Binder edits against a ClbS/DfsB family four-helix bundle protein

The surface this binder covers is a long, mostly looped stretch of the target and the helical segments beside it, a mix of aromatic rings, prolines and charged side chains. The target is a ClbS/DfsB family four-helix bundle protein from Chloroflexota, possibly a single domain of it. The binder is a 64-residue minibinder that meets it chiefly with two helices. All structures and binding effects here are computed, and none is measured.

Target sequence: MTPKIQLLETLKSRRAEWDALLASVGEERMDIPGAAGHWSVKDILSHVTAYERWLVEWLTAASQNTFPAPSPLDDADIERRNARVYESTRVMSLQDVMNDARQNFEALLDIIEILSDDYFDNPQTAEWFMKPYWSKMKTVPDAVINLSVDHYEEHIPSIMAWVGGRYTCPGGRCQGRTSATQ

Starting binder: MSGLSKEEQKELTKKRAIEVVAEMYALVDENKDSNLKDPEVRKEVDEKHEEFIILILIHNELNQ

Folding the sequences together gives this model.
């Protein structure tokens, strides 16, 4: 099994867990604030989707040997860029947020299938665009995992605690902190 | 810059854009203990961010 195929299988499997969690929250609860500080589950979904879209746009443009269009996520001030994404996406309907999340994950799978095997076999192929933004992520698979399914995972504990009523999240680092690190 | 081919201009623009992003992150890392509250540091970060936006737009125009 090639590194590309292994990555695709990992993404699909771990995304299915994320989708199952969101289904268990239920649409009636997704727009209620408090899952992570003042953020609703809808806001968390928009937040992880924005980072996934940024990843897809970079991979797409890099495959064409160019830069993507400017993004709010290009700002190195993590708190400021996360706040900008929150303000711009909180006005979207839940249905639009959910559709956007689905479409961006499908686009991620599509770009991975299109990328030449060199991106997965030779780290030097991607070095030029990964160094300044993603310096802690040494390979394209690392960056893909970090900015997608690992990012969802960072938010799962606070969502699960909020749904279950067992875990007090808002004072415990869920608001802003998890968002600020990404 | 005059006299450079289109390909040379694209390469220089790409290199400068990469440098600008690295400089922007270095400013943020040097100042994260202050949470970027120094107005002069915030201004420098904003200027790097704006320079990056301009450079990627120039590069993308040259790439067409």
């Amino acid at each position: 099994m090639t590194p590309k195929i292994q990555l695709l299988e990992t993404l699909k499997s771990r995304r299915a867990e994320w989708d199952a969690l969101l289904a268990s929250v239920g649409e009636e609860r997704m727009d209620i604030p408090g899952a992570a500080g003042h953020w609703s589950v809808k806001d968390i979904l928009s937040h992880v989707t924005a980072y996934e879209r940024w990843l897809v746009e970079w991979l797409t443009a890099a495959s064409q040997n160019t830069f993507p269009a400017p993004s709010p996520l290009d700002d190195a001030d993590i708190e400021r860029r996360n706040a900008r994404v929150y303000e711009s996406t909180r006005v979207m309907s839940l249905q639009d947020v959910m559709n956007d999340a689905r479409q961006n994950f499908e686009a991620l799978l599509d770009i991975i299938e299109i990328l030449s095997d060199d991106y997965f076999d030779n780290p030097q192929t991607a070095e030029w665009f990964m160094k300044p933004y993603w310096s802690k992520m040494k390979t394209v698979p690392d960056a893909v995992i970090n900015l997608s399914v690992d990012h969802y995972e960072e938010h799962i504990p606070s969502i699960m605690a909020w749904v279950g009523g067992r875990y007090t999240c808002p004072g415990g680092r869920c608001q802003g902190r998890t968002s600020a690190t990404q | 810059m005059s006299g450079l081919s289109k390909e040379e201009q694209k390469e220089l623009t790409k290199k400068r854009a990469i440098e600008v992003v690295a400089e922007m992150y270095a400013l943020v890392d040097e100042n994260k203990d202050s949470n970027l509250k120094d107005p002069e540091v915030r201004k420098e970060v904003d200027e790097k961010h704006e320079e990056f936006i301009i450079l990627i737009l120039i590069h993308n125009e040259l790439n067409q």

Every edit is to the binder. Each design is built on and compared with the incumbent, the best design so far, which is initially the starting binder.

1. Q: T13 in helix 1 has no steady target contact, while F52 in helix 2 rests on target D74 and Y133. Were the binder to carry T13I and F52Q, how would it fare?

A: Likely better, and this design becomes the incumbent. I13 still has no steady contact, but Q52 hydrogen-bonds to target Y133. An amide plausibly suits a spot between an acid and a hydroxyl, though neither edit is tested alone.

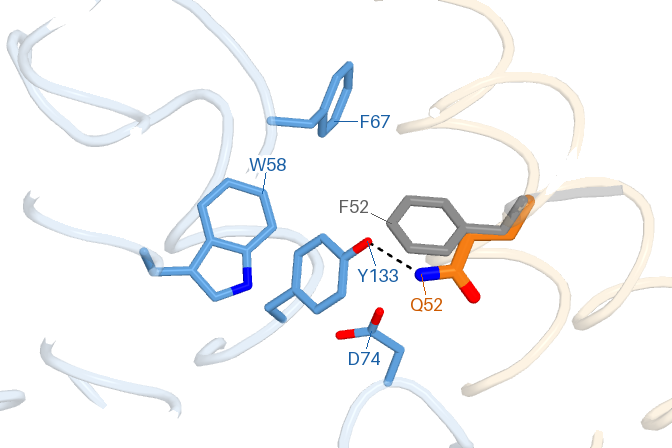
F52Q near target D74 and Y133, with the old side chain gray, the new one orange and target residues blue. The close-ups each come from a single predicted structure, whose polar contacts are dashed; the description keeps to bonds found in a majority of the models.

2. Q: Y25 in helix 1 touches target A76 and hydrogen-bonds to R81, and I53 in helix 2 lies against target P70. Would Y25F with I53E be an upgrade?

A: No, a large predicted downgrade. F25 lacks the hydroxyl for that bond and shifts to target Y133, while E53 stays on P70. Either the lost hydroxyl or a charge against proline's nonpolar ring could be responsible.

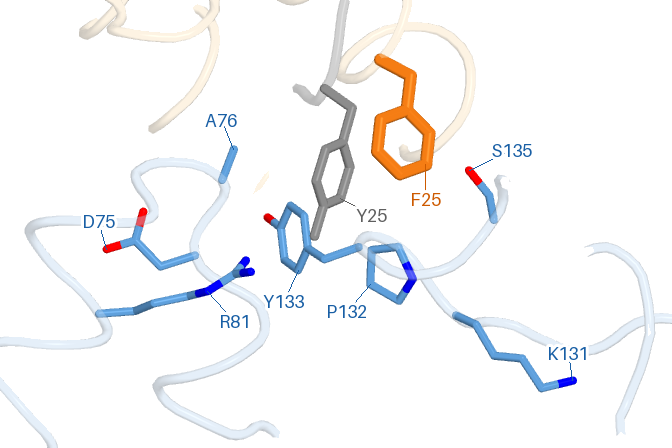
Y25F with target A76, R81 and Y133.

3. Q: K14 in helix 1 lies along target F67 and W128 and hydrogen-bonds to N65, and Q52 bonds to target Y133. Tighter or looser after K14F and Q52I?

A: Much looser, the prediction says. F14 keeps both aromatic contacts but loses N65, and I52 only grazes Y133. Both edits remove a hydrogen bond, which may explain the decline.

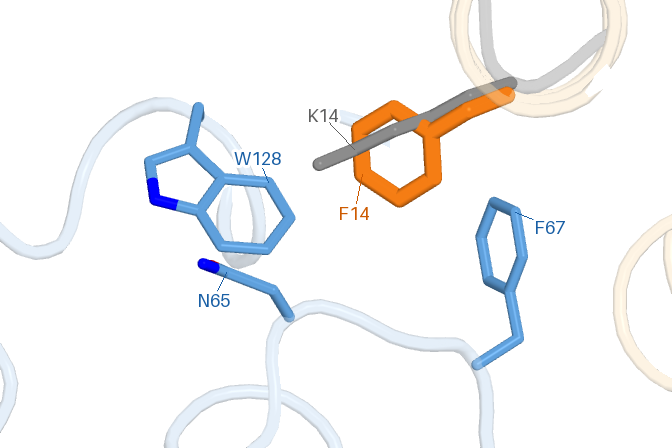
K14F with target N65, F67 and W128.

4. Q: A17 in helix 1 touches target F67. A17I: keep or toss?

A: Keep; predicted binding improves, giving a new incumbent. I17 probably covers the F67 ring more fully than alanine's methyl can. The gain comes even though binder K14 and Y25 lose their hydrogen bonds to target N65 and R81, so those bonds appear dispensable.

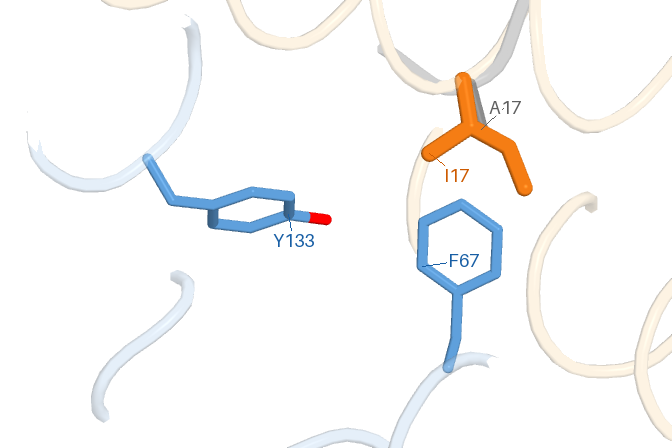
A17I with target F67 and Y133.

5. Q: In helix 1, K14 contacts target F67 and W128, and I18 contacts target W128 and P132. Up, down or flat after K14R and I18V?

A: Predicted binding is sharply down. R14 retains only F67, and the shorter V18 only P132. Both let go of W128, and uncovering that large ring is a plausible cost.

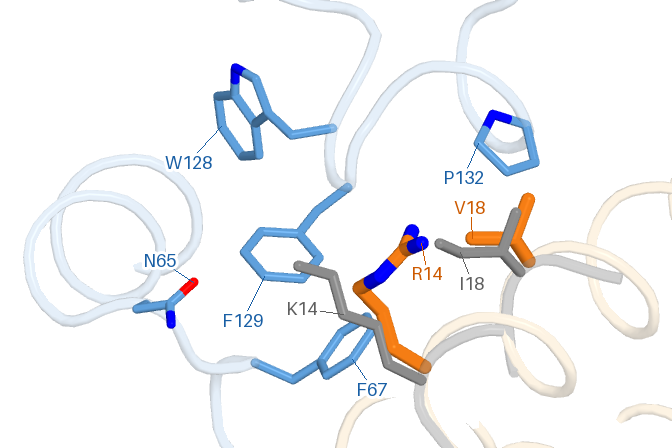
K14R and I18V with target F67, W128 and P132.

6. Q: M24 in helix 1 rests on target A76, and R42 in helix 2 forms a salt bridge with target D77, near the like-charged R80. How would a binder carrying M24I and R42K fare?

A: Likely on par, so the incumbent stays. I24 hardly reaches A76 and K42 loses the bridge. New polar contacts from binder S34, N35 and K37 to target I78 and E79 may compensate.

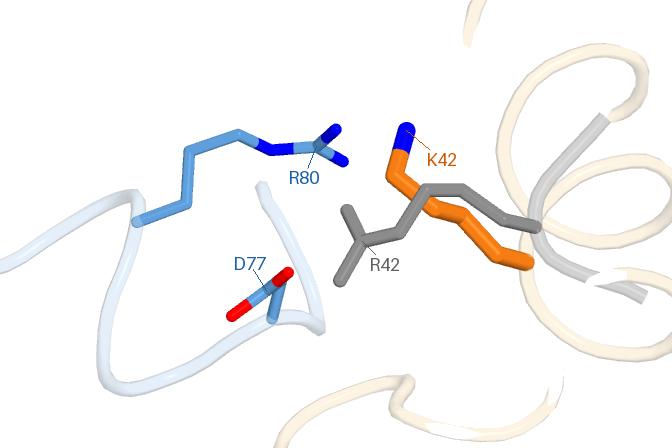
R42K with target D77 and R80.

7. Q: K14 sits on target F67 and W128, while N60 in helix 2 hydrogen-bonds to target T66 and the F67 backbone. Suppose someone swapped in K14Q and N60S: an upgrade?

A: No, a steep downgrade in predicted binding. Q14 loses W128, and S60 holds no steady contact. Serine is probably too short to reach the loop, though the two losses cannot be separated.

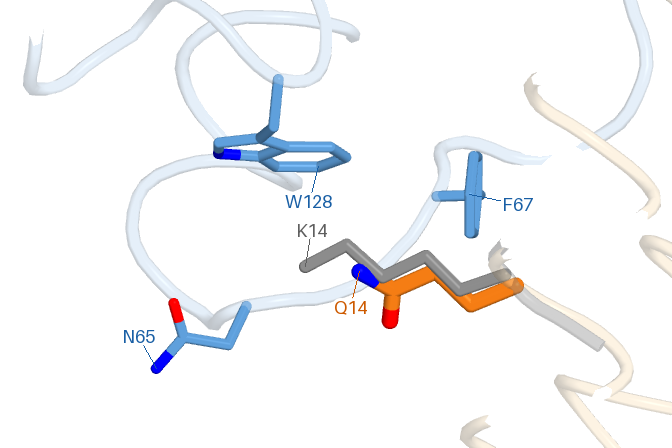
K14Q with target F67 and W128.

8. Q: K14 meets target F67 and W128, and M24 meets target A76. Tighter or looser after K14R and M24R?

A: Far looser, as modelled. R14 again misses W128, and R24 trades its A76 contact for a hydrogen bond to the target D74 backbone. Binder V21 and I56 also lose contact with target Y133 and P70, respectively. One new bond seems poor payment for so much nonpolar contact.

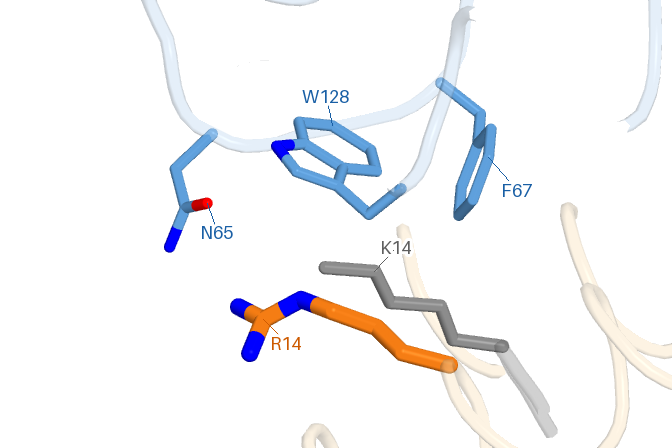
K14R with target F67 and W128.

9. Q: N63, at the end of helix 2, hydrogen-bonds to target T66. N63Q: keep or toss?

A: Either; predicted binding is about the same, and the incumbent stays. Q63 leans on T66 and bonds to the target Q64 backbone. The longer amide apparently exchanges one hold for a comparable one.

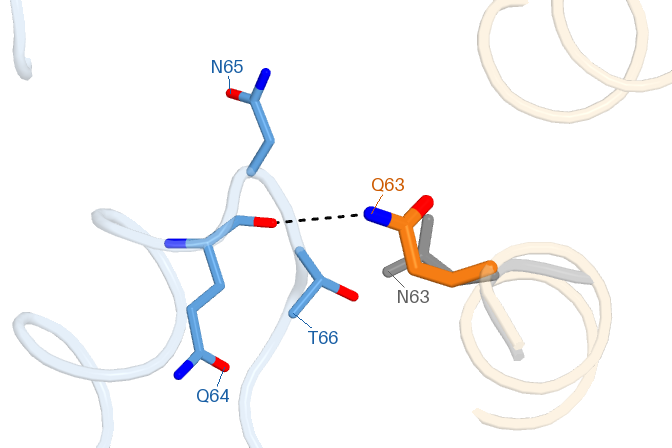
N63Q with target Q64 and T66.

10. Q: I17 lies on target F67, and R42 pairs with target D77 near R80. Up, down or flat after I17M and R42E?

A: Down a long way, by prediction. M17 still touches F67, but E42 has no steady partner. An acid cannot pair with D77 and may be repelled, while flexible methionine may also fit less snugly.

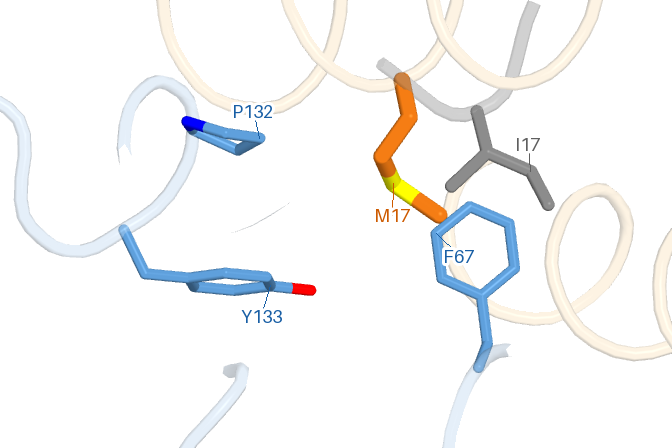
I17M with target F67, P132 and Y133.

11. Q: R42 bridges to target D77, and H49 in helix 2 lies across target D74 and D75. Were the binder to carry R42K and H49Y, how would it fare?

A: Likely better, and both edits pass into the new incumbent. K42 keeps the bridge and adds a backbone hydrogen bond with target R80, while Y49 covers the same two aspartates. Binder Q52 gains a bond to the target D74 backbone, and binder D46 settles against R80, though it also nears the like-charged D75. The larger ring may seat this helix better, but the credit belongs to the pair.

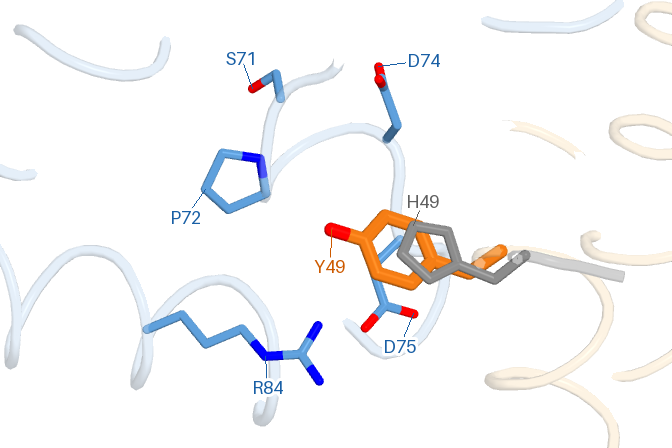
H49Y with target D74, D75 and R84.

12. Q: D46 in helix 2 forms salt bridges with target R80 and R84, and N60 bonds to target T66 and the F67 backbone. Would D46Y with N60F be an upgrade?

A: No, a severe predicted downgrade. The model cannot place this binder reliably, so its contacts are unknown. Bulky rings replace two small polar anchors, which could both remove bonds and crowd the interface.

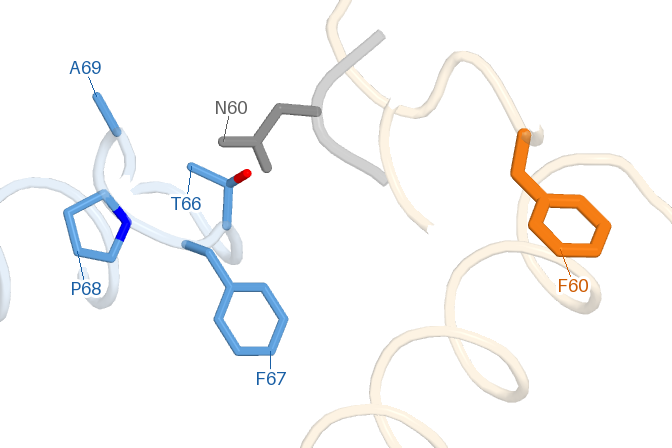
N60F with target T66 and F67, the variant overlaid on the incumbent's pose.

13. Q: K14 contacts target F67 and W128, and Y49 contacts target D74 and D75. Tighter or looser after K14M and Y49H?

A: Looser, in the model. Both new residues keep those partners, but binder K42 loses its backbone bond with target R80, and binder D46 no longer nestles against that arginine. This fits a supporting role for tyrosine, although removing lysine's charge may matter too.

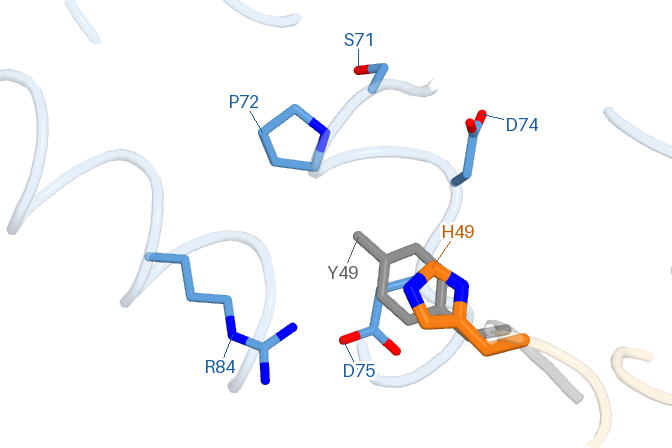
Y49H with target D74, D75 and R84.

14. Q: I17 rests on target F67 and Y25 on target A76. I17Q with Y25I: keep or toss?

A: Toss; predicted binding worsens greatly. Q17 stays on F67 and bonds to target Y133, while I25 only brushes target A76 and P132. The new bond probably cannot repay the weakened nonpolar contact.

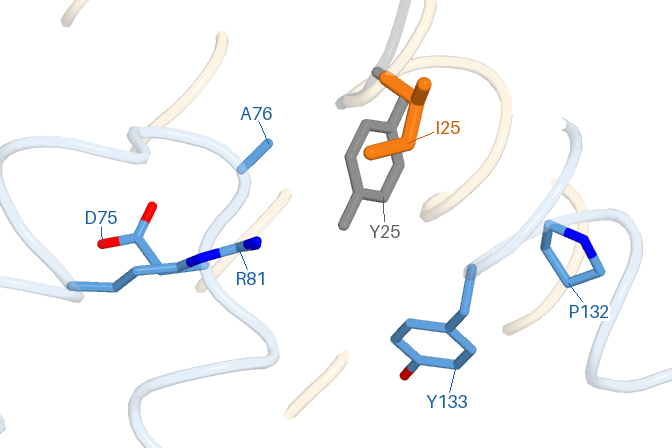
Y25I with target A76, P132 and Y133.

15. Q: Y49 covers target D74 and D75, and I56 in helix 2 touches target F67 and P70. Up, down or flat after Y49Q and I56V?

A: Down, as computed. Q49 bonds to the D74 backbone but leaves D75, V56 keeps both partners, and binder V28 loses target A76. The smaller side chains may fill the interface less well.

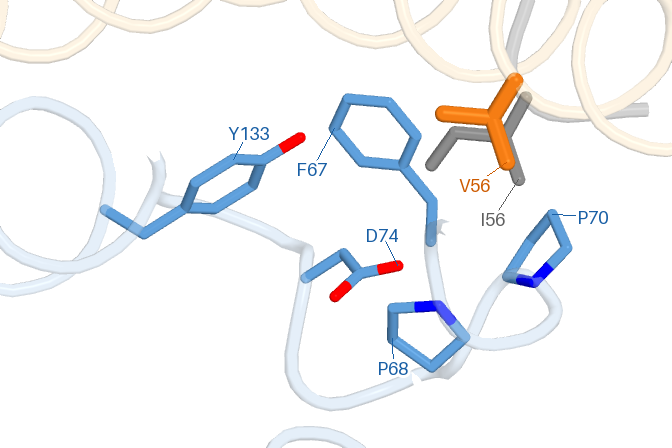
I56V with target F67 and P70.

16. Q: In helix 1, M24 touches target D75 and A76, and V28 touches A76 too. How would a binder carrying M24W and V28M fare?

A: Likely far worse. No trustworthy pose emerges, so contacts cannot explain the result. One guess is that two enlarged side chains overcrowd the space around A76.

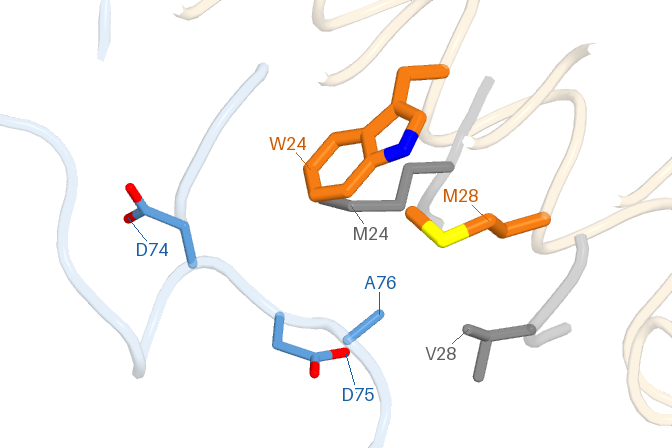
M24W and V28M with target D74, D75 and A76.

17. Q: Q52 touches target Y133 and hydrogen-bonds to both it and the target D74 backbone. Suppose someone swapped in Q52M: an upgrade?

A: No, a large predicted downgrade. M52 touches both residues but bonds to neither. As a lone edit of similar size, it is good evidence that the amide matters, consistent with the poorer designs carrying phenylalanine or isoleucine here.

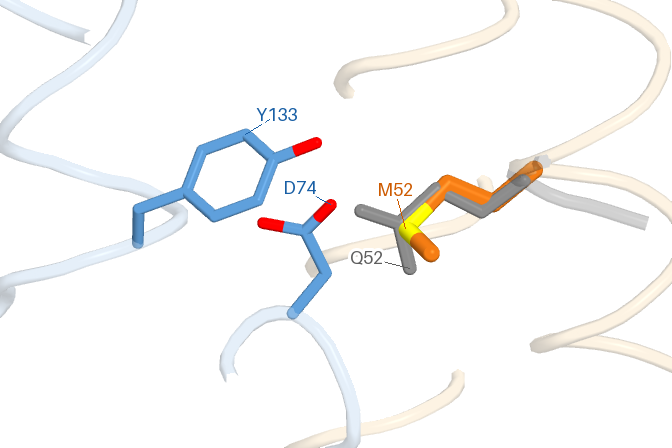
Q52M with target D74 and Y133.

18. Q: I17 lies against target F67, and N63 bonds to target T66. Tighter or looser after I17L and N63L?

A: Looser, according to the prediction. L17 still meets F67, but L63 has no steady contact. The missing hydrogen bond or leucine's different branching at 17 could account for it.

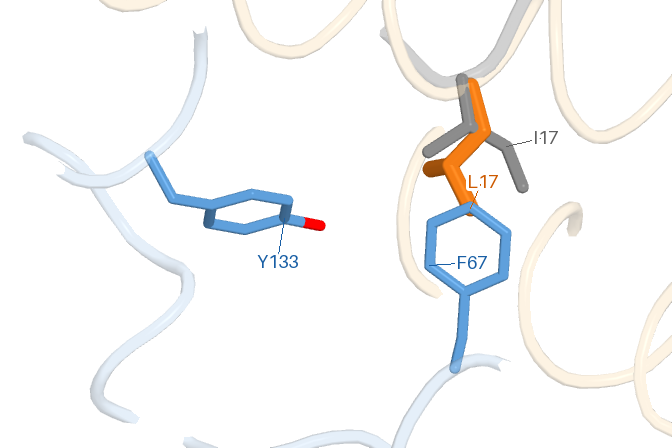
I17L with target F67 and Y133.

The best design overall is design 11, which carries T13I, A17I, R42K, H49Y and F52Q. It has a confidently modelled interface and is predicted to bind far better than the starting binder.

Final binder: MSGLSKEEQKELIKKRIIEVVAEMYALVDENKDSNLKDPEVKKEVDEKYEEQIILILIHNELNQ

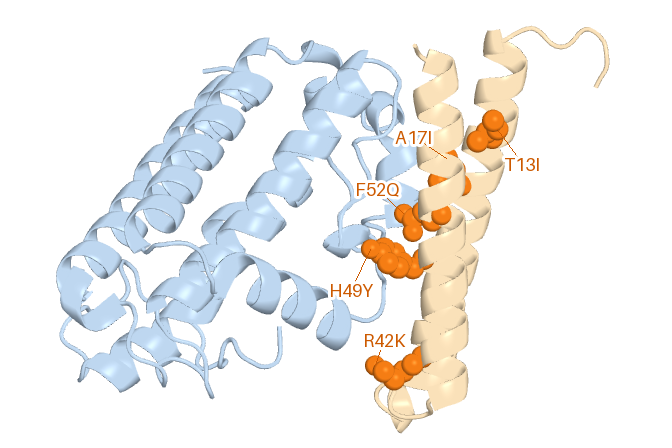
The final complex, with the target pale blue, the binder pale orange and side chains that differ from the start as orange spheres.

Against this target, the predictions favor nonpolar cover for its rings and well-placed polar groups beside them. The clearest cases are isoleucine at binder position 17, against target F67, and glutamine at 52, bonding to target Y133 and the D74 backbone.

Paired edits give less certain support for the rest. The predictions favor binder K14 and I18 by target W128 and P132, binder M24, Y25 and V28 around target A76, and binder I53 and I56 on target P70. The charged patch suits a basic residue at binder 42 for target D77, aspartate at 46 for target R80 and R84, and tyrosine at 49 over target D74 and D75. Amides at binder 60 and 63 suit the loop around target T66.

The predictions argue against a nonpolar residue at 52, an acid at 42 or 53, replacing K14, and bulky substitutions at 24 and 28 or at 46 and 60.